# A minibinder against a Paenisporosarcina sigma factor

The target is a sigma-70 family RNA polymerase sigma factor from Paenisporosarcina.

Target sequence: MKNEVYSDSQEIWLEEIMTEYGDKMIRVAYSYIKDWGISQEIVQEVFITCYKNYSQYSKVENFKAMIYKITINRSKDVLRSHFVKKVIVGTDFFTSQKSPELSPENLVLKNDEKTLIAESILSLPLKYRETIHLFYYENLSILEISQILKVNQNTLKSRLKRSRKMLGNILEGSETYER

Starting binder: MTLEEAKEATREKIKALQEEAKILEEEYEKADKAGDEALRIRVKIELFIARLFIKMFKERLKELEAMD

Here is the predicted structure of the unmutated complex.
């Protein structure tokens, strides 16, 4: 079984999925982590995992949903680990890899509408933030998001409705000082 | 953070990523010459992702420069 993992087909497939999904997975990871360095590491590991599991993953019926799910789950795992490290003072790995002043681009640019919208989305509780990002920025359908997150469609519709209300309230208050 | 501080931080990040990519390019060639296919592929992935980040931060820098 000399060529099951390292064939030309496997490497060609890797190049295709990195080209198609690389940028998307970086943005998805960042929407959870809010740190570019950690997001880089997550996405590198996602593609390493895809390559290692070529024989299985290249044959799945819905690879798109799978790579989103892998990236999201890995981001959530890192987020749980990162939260624990914040509670345990003295761990510098995430602090040395992340500068709050470097990560959120919207913290620099006051009164910019694009920055305000991005900051408002990032400020939402995770359940709402991930739903908004996947629906509006990744252009995934409710059905696709339901499969990825394992959340029923009615719950996702409710989360979107509430997210829009939360964003509307935040942005309405900001518009009060516009002119 | 001021706009100029954001620009400089972005330039520093790009430089760090370019240095990382250079190291990865050397590691790729070393793994290739040694016939270490598993390592070559891992480094290929790391290099591809690093280059995507360079592209993203260069686009970000252009956005910041346009805000003058």
């Amino acid at each position: 079984m000399k060529n099951e993992v390292y064939s030309d087909s496997q490497e060609i497939w890797l190049e295709e999925i990195m080209t198609e999904y690389g940028d998307k997975m970086i943005r998805v990871a960042y929407s959870y982590i809010k740190d570019w360095g950690i997001s880089q590491e997550i996405v590198q590991e996602v593609f390493i995992t895809c390559y290692k599991n070529y024989s299985q993953y290249s044959k799945v019926e819905n690879f798109k949903a799978m790579i989103y799910k892998i990236t999201i789950n890995r981001s959530k795992d890192v987020l749980r680990s990162h939260f624990v490290k914040k509670v345990i003072v003295g761990t510098d790995f995430f602090t040395s890899q992340k500068s709050p002043e470097l990560s959120p681009e919207n913290l620099v640019l006051k009164n910019d509408e694009k920055t305000l919208i991005a900051e408002s989305i990032l400020s939402l509780p995770l359940k709402y933030r991930e739903t908004i990002h996947l629906f509006y920025y990744e252009n995934l359908s409710i059905l696709e998001i339901s499969q990825i997150l394992k959340v029923n469609q009615n719950t996702l519709k409710s989360r979107l409705k509430r997210s829009r209300k939360m964003l509307g309230n935040i942005l309405e208050g900001s518009e009060t000082y516009e002119r | 953070m001021t706009l100029e501080e954001a620009k400089e931080a972005t330039r520093e990040k790009i430089k760090a990523l370019q240095e990382e990519a250079k190291i990865l390019e050397e590691e790729y060639e070393k793994a290739d010459k040694a016939g270490d296919e598993a390592l070559r592929i891992r480094v290929k992935i790391e290099l591809f992702i690093a280059r995507l980040f360079i592209k993203m931060f260069k686009e970000r820098l252009k956005e910041l420069e346009a805000m003058d």

Every structure and effect described here is computed with a structural model, so each is plausible but untested by experiment.

## The binder's second helix

We begin with R42N+R60K, and predicted affinity falls. Binder N42 still lies against target I48 and removes a positive charge from beside target K52, which looks favorable. At binder position 60, a faint touch on target L109 becomes an equally faint one on L107. These contacts do not explain the loss.

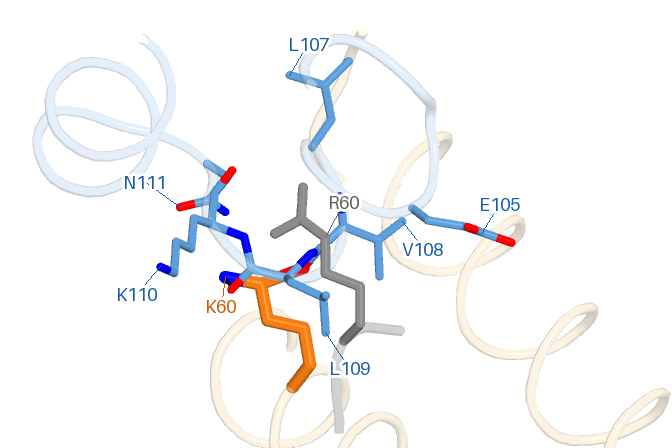
R60K near target L107 and L109, with the old side chain in gray, the new one in orange and target residues in blue. Only one of the repeated predictions is pictured each time, with dashes for its possible hydrogen bonds; the text goes by what most predictions agree on, which may be fewer bonds.

With I45N+R60Q, predicted affinity is lower than for the start. Binder I45 sits among target L14, M18, Q44, F47 and I48, a largely hydrophobic pocket that would poorly repay an asparagine for shedding its water. The binder adopts a different pose, in which N45 only grazes target E11 and Y51, while Q60 meets target I26 and hydrogen-bonds to Q40. Losing the pocket is the likelier cause.

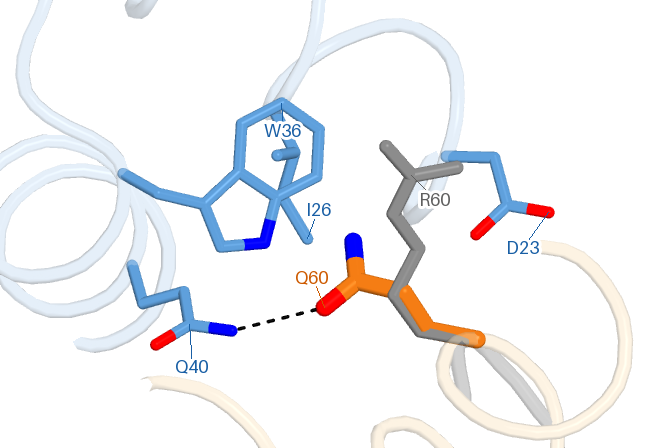
R60Q with target D23, I26, W36 and Q40, the old binder laid onto the new pose.

E46S+M56A leaves predicted affinity about level. Binder E46 leans on target Q44, and serine substitutes a hydrogen bond to it. Binder M56 only brushes target D23, R27 and W36, so alanine gives up little. Binder E37 also finds a hydrogen bond to target Y51. The start remains the running best.

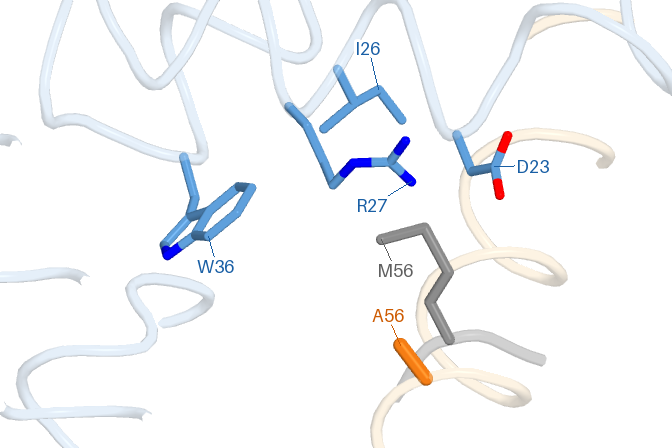
M56A beside target D23, I26, R27 and W36.

For I41W+I45L+F53R, predicted affinity falls sharply, and the model cannot place the binder reliably. In the start, binder I41 rests against target E11 and Y51, I45 fills the pocket, and F53 covers target I26, W36 and Q40. Added bulk, altered branching and a charge on a hydrophobic patch could each do harm, and we cannot separate them.

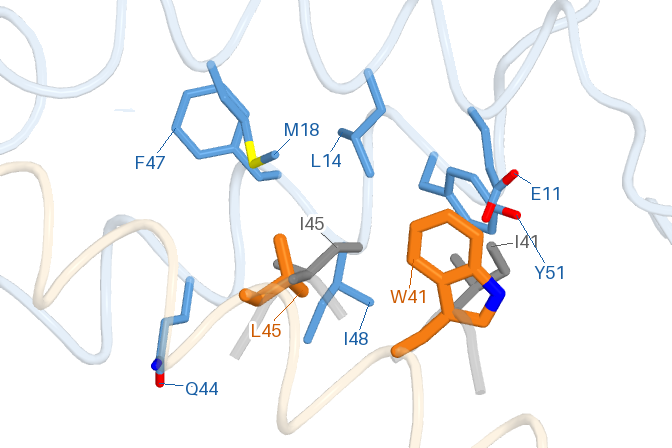
I45L and I41W with target E11, L14, M18, F47, I48 and Y51.

Next comes F48W+L52F, for which predicted affinity is lower. Binder W48 keeps target M18 and extends to G22, while F52 keeps target I26 but shifts from G22 to D23. Further contacts appear elsewhere, including binder I49 with target I26. More contact is evidently no guarantee; perhaps these larger rings fit awkwardly against the target helix.

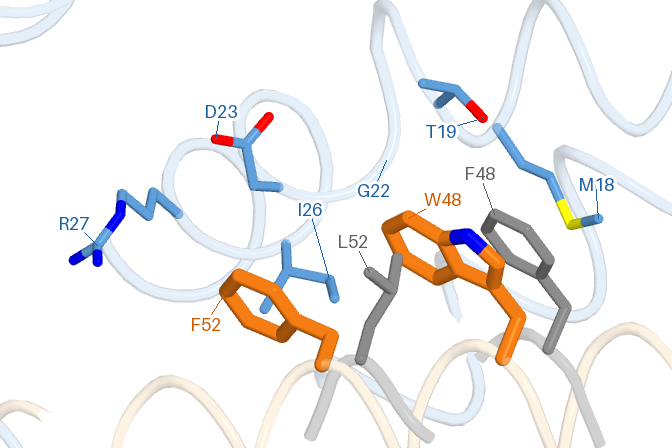
F48W and L52F along target M18, G22, D23 and I26.

Predicted affinity also falls with T2V+F48Y+I49H. Binder V2 scarcely reaches target L109, and Y48 adds target G22 and a hydrogen bond to the backbone of M18. Binder H49 keeps target V43 but exchanges Q44 and F47 for Q40, and binder E46 and L52 lose their contacts with target Q44 and G22, respectively. A polar ring at position 49 may disturb more than the new hydrogen bonds repay.

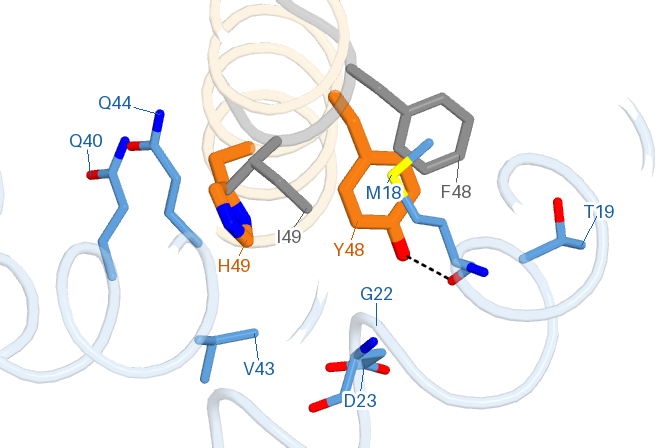
I49H and F48Y with target M18, G22, Q40, V43 and Q44.

## Both helices and the target's loop

K7I+L17W gives a design whose predicted affinity is higher. Neither K7 nor L17, both on the binder's first helix, has a lasting target contact, and I7 has none either. W17, however, reaches target Q40 and the loop residue L102, so its broad ring is the probable source of the gain. The bond from binder E37 to target Y51 reappears, though it has accompanied designs that gained nothing. We carry both mutations forward as the running best.

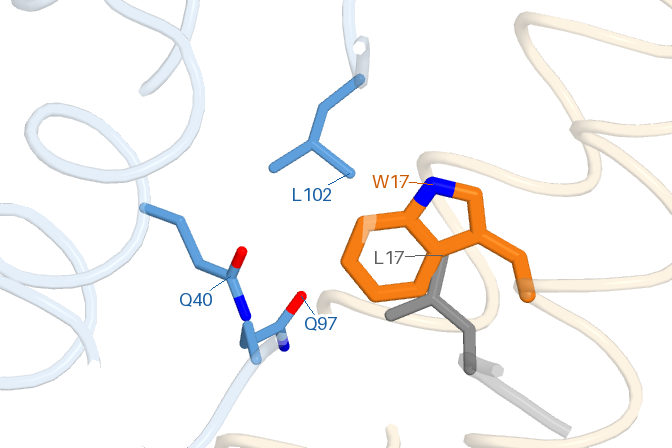
L17W with target Q40, Q97 and L102.

Adding A6R+I41L makes predicted affinity fall steeply. Binder R6 trades alanine's contact with target L109 for a salt bridge to D112, and L41 holds target Y51 but lets go of E11. The pose shifts, breaking the bond from binder E37 to target Y51 and the salt bridge from binder E63 to target K114. Either mutation could be what unseats the binder.

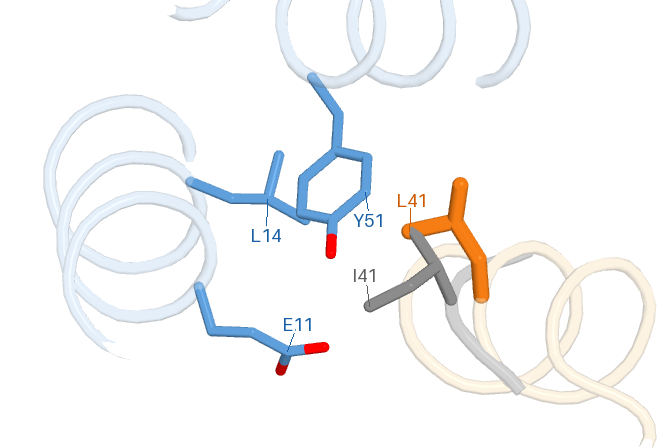
I41L near target E11, L14 and Y51.

With M1P+I49V+F53L, predicted affinity rises. Binder P1 settles against target L107, where methionine only skimmed the loop, and binder A6 joins it. V49 keeps target Q40 and Q44 while releasing I26 and V43; L53 keeps Q40 while releasing I26 and W36. Binder W17 now lies against target W36 and hydrogen-bonds to Q40. The smaller side chains may give the tryptophan room, although no mutation is tested alone. All three join the running best.

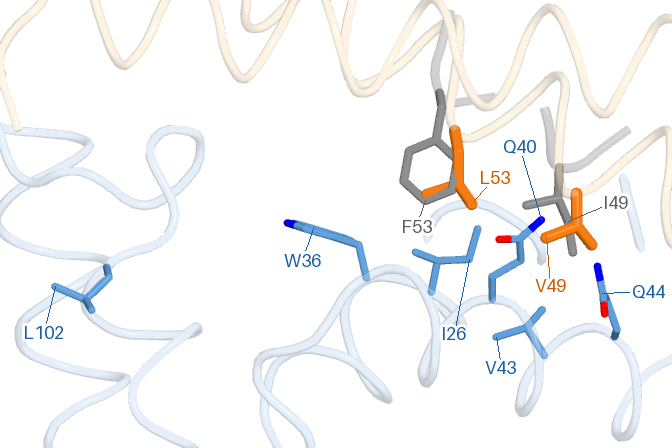
I49V and F53L with target I26, W36, Q40, V43 and Q44.

## Around target E11 and Y51

On this background, predicted affinity is lower for K44R+E46L. Binder K44 lies along target E11 and E15 and forms salt bridges with both, whereas arginine retains only the bridge to E15. Binder L46 still meets target Q44, but W17 loses target W36 and its hydrogen bond to Q40. Keeping the charge does not keep the geometry, and lysine may simply fit this acidic pair better.

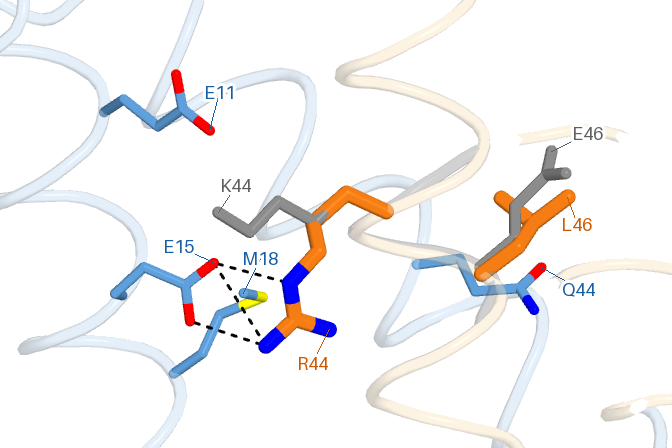
K44R and E46L with target E11, E15, M18 and Q44.

P1L+A6W+I41W also sends predicted affinity down. Binder L1 leaves target L107, although W6 spreads over target P100, E101 and L107. Binder W41 keeps target Y51 but loses E11, and neighboring K44 no longer nestles against E11 either. Binder R60 also drops its bonds to target D112 and T115. The added bulk may be prying at both ends of the interface.

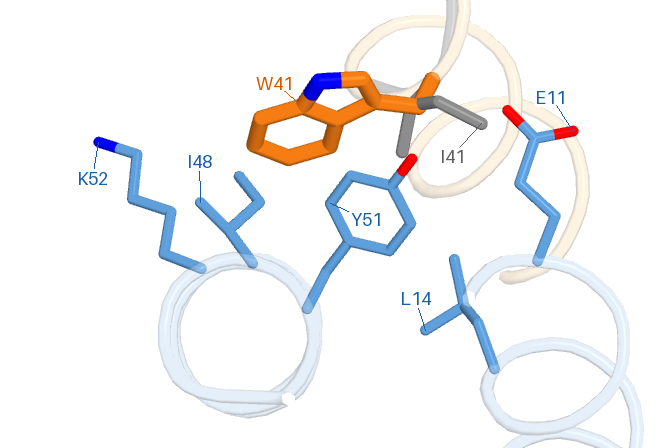
I41W among target E11, L14, I48, Y51 and K52.

## Around target D23, W36 and Q40

Predicted affinity hardly moves with A50L+L52E. Binder position 50 only brushes target Q40, with either side chain. At binder position 52, leucine's contact with target G22 and D23 gives way to a negative charge near D23, and binder W17 and E20 lose their hydrogen bonds to target Q40. New contacts of binder V49 with target I26, and of M56 with D23, may compensate. The running best stands.

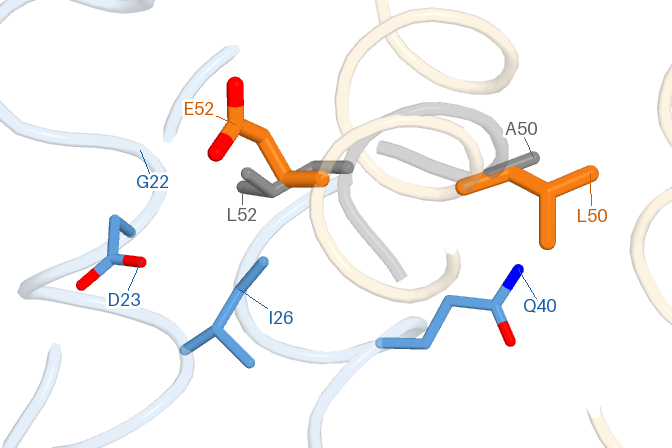
L52E and A50L with target G22, D23, I26 and Q40.

For I41M+L52M+L53K, predicted affinity is lower. Locally, things look sound: binder M41 keeps target E11 and Y51, M52 adds target I26, and K53 touches target W36, hydrogen-bonds to Q40 and pairs with E101. But binder W17 loses target W36, and P1 and A6 both lose target L107. The lysine may compete with the tryptophan and loosen the first helix.

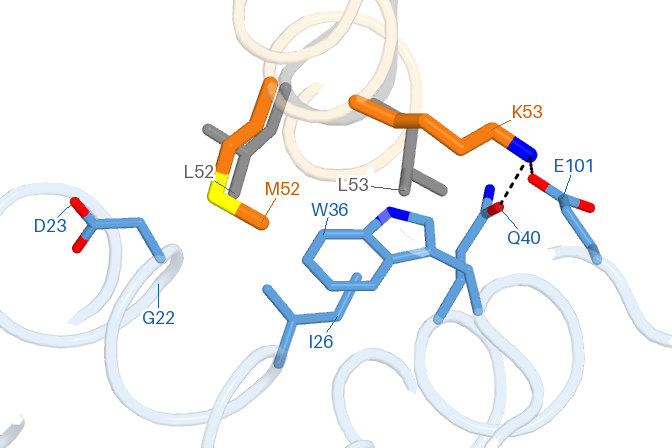
L52M and L53K with target D23, I26, W36, Q40 and E101.

## The charged contacts

K44D+V49S+R60L produces a large fall in predicted affinity, with no dependable binding pose. Aspartate replaces the binder lysine that pairs with target E11 and E15, presumably turning attraction into repulsion. Serine offers less surface than valine to target Q40 and Q44. Leucine cannot reproduce binder R60's salt bridge to target D112 or its hydrogen bonds to T115 and the backbone of E105. Any of these could contribute.

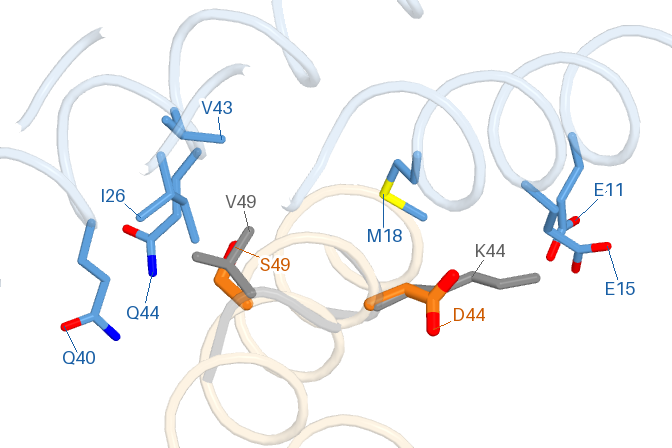
K44D and V49S laid onto the earlier pose, with target E11, E15, Q40 and Q44.

After R40E+I41R+E46L, predicted affinity is far lower, and again the placement is uncertain. Binder R40 forms a salt bridge with target E11, which glutamate would be expected to repel. Arginine at binder position 41 replaces a compact hydrophobe against target E11 and Y51, and L46 changes the contact with target Q44. This is another charge reversal facing E11, though again not an isolated one.

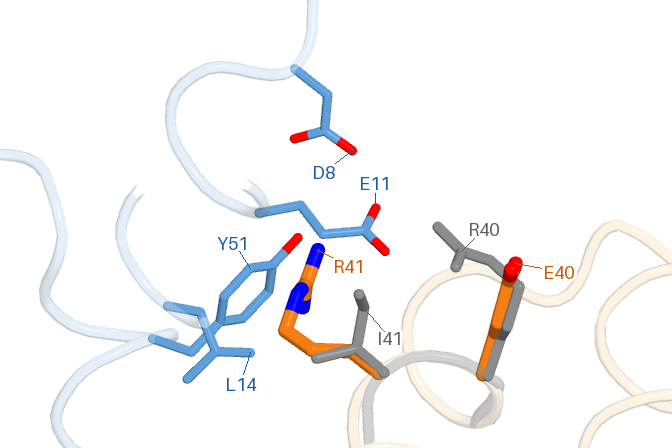
I41R and R40E laid onto the earlier pose, with target D8, E11, L14 and Y51.

## The target's loop and W36

Predicted affinity falls for P1M+A9L+M56Q. Binder M1 leaves target L107 and just grazes L109, while L9 moves from target P104 to L107, which binder A6 loses. In the running best, binder M56 lies against target I26, R27 and W36; glutamine exchanges these for a hydrogen bond to D23. Binder W17 also loses target W36 and its hydrogen bond to Q40. Thinner nonpolar cover on W36 is one possible cause.

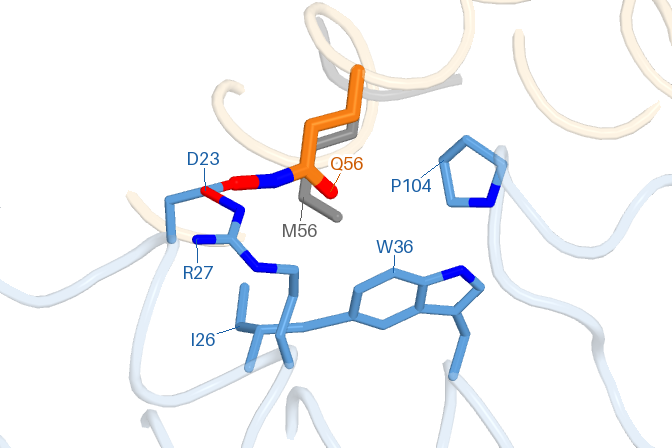
M56Q with target D23, I26, R27, W36 and P104.

A9Y+K13R+E63F leaves predicted affinity essentially unchanged. Binder Y9 gives up target P104 and hardly reaches E101. R13 and F63, at binder positions previously without steady contact, only skim the target, R13 at W36 and G37, and F63 at D112. Binder R60 loses its bonds to target D112 and T115, suggesting that these are not essential. We keep the running best.

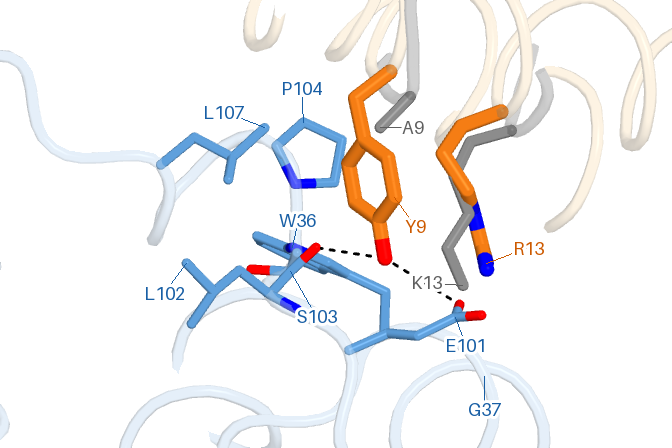
A9Y and K13R near target W36, G37, E101 and P104.

## What this target asks of a binder

The best design overall is the start with M1P+K7I+L17W+I49V+F53L. Its predicted affinity is much higher than the start's, and its interface is modelled with confidence.

Final binder: PTLEEAIEATREKIKAWQEEAKILEEEYEKADKAGDEALRIRVKIELFVARLLIKMFKERLKELEAMD

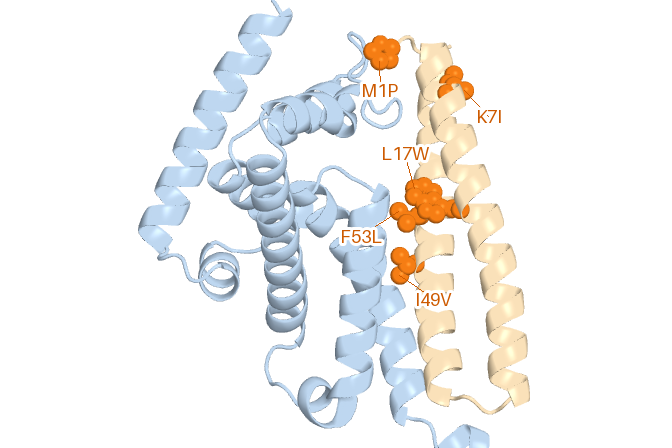
The final complex, with the target in pale blue, the binder in pale orange and side chains that differ from the start as orange spheres.

The predictions favor a hydrophobic center, with binder I45 in the pocket around target L14, M18, F47 and I48, and binder F48 against target M18. Beside it, they favor isoleucine at binder position 41, against target Y51, and the positive charges of binder R40 and K44 facing target E11 and E15. Every design that alters one of these positions has lower predicted affinity, although always alongside other mutations.

Around target W36 and Q40, the favored arrangement is tryptophan at binder position 17, with modest hydrophobes at 49 and 53 and methionine at 56. Compact residues at binder positions 1 and 6 appear to suit target L107. Binder positions 46, 50, 52 and 63 tolerate at least some change.

The predictions argue against acidic groups facing target E11 and E15, polar replacements at binder positions 45, 49 and 53, and extra bulk at 41 and 48. Above all, they give little reason to add a hydrogen bond or salt bridge if it costs a close nonpolar fit elsewhere.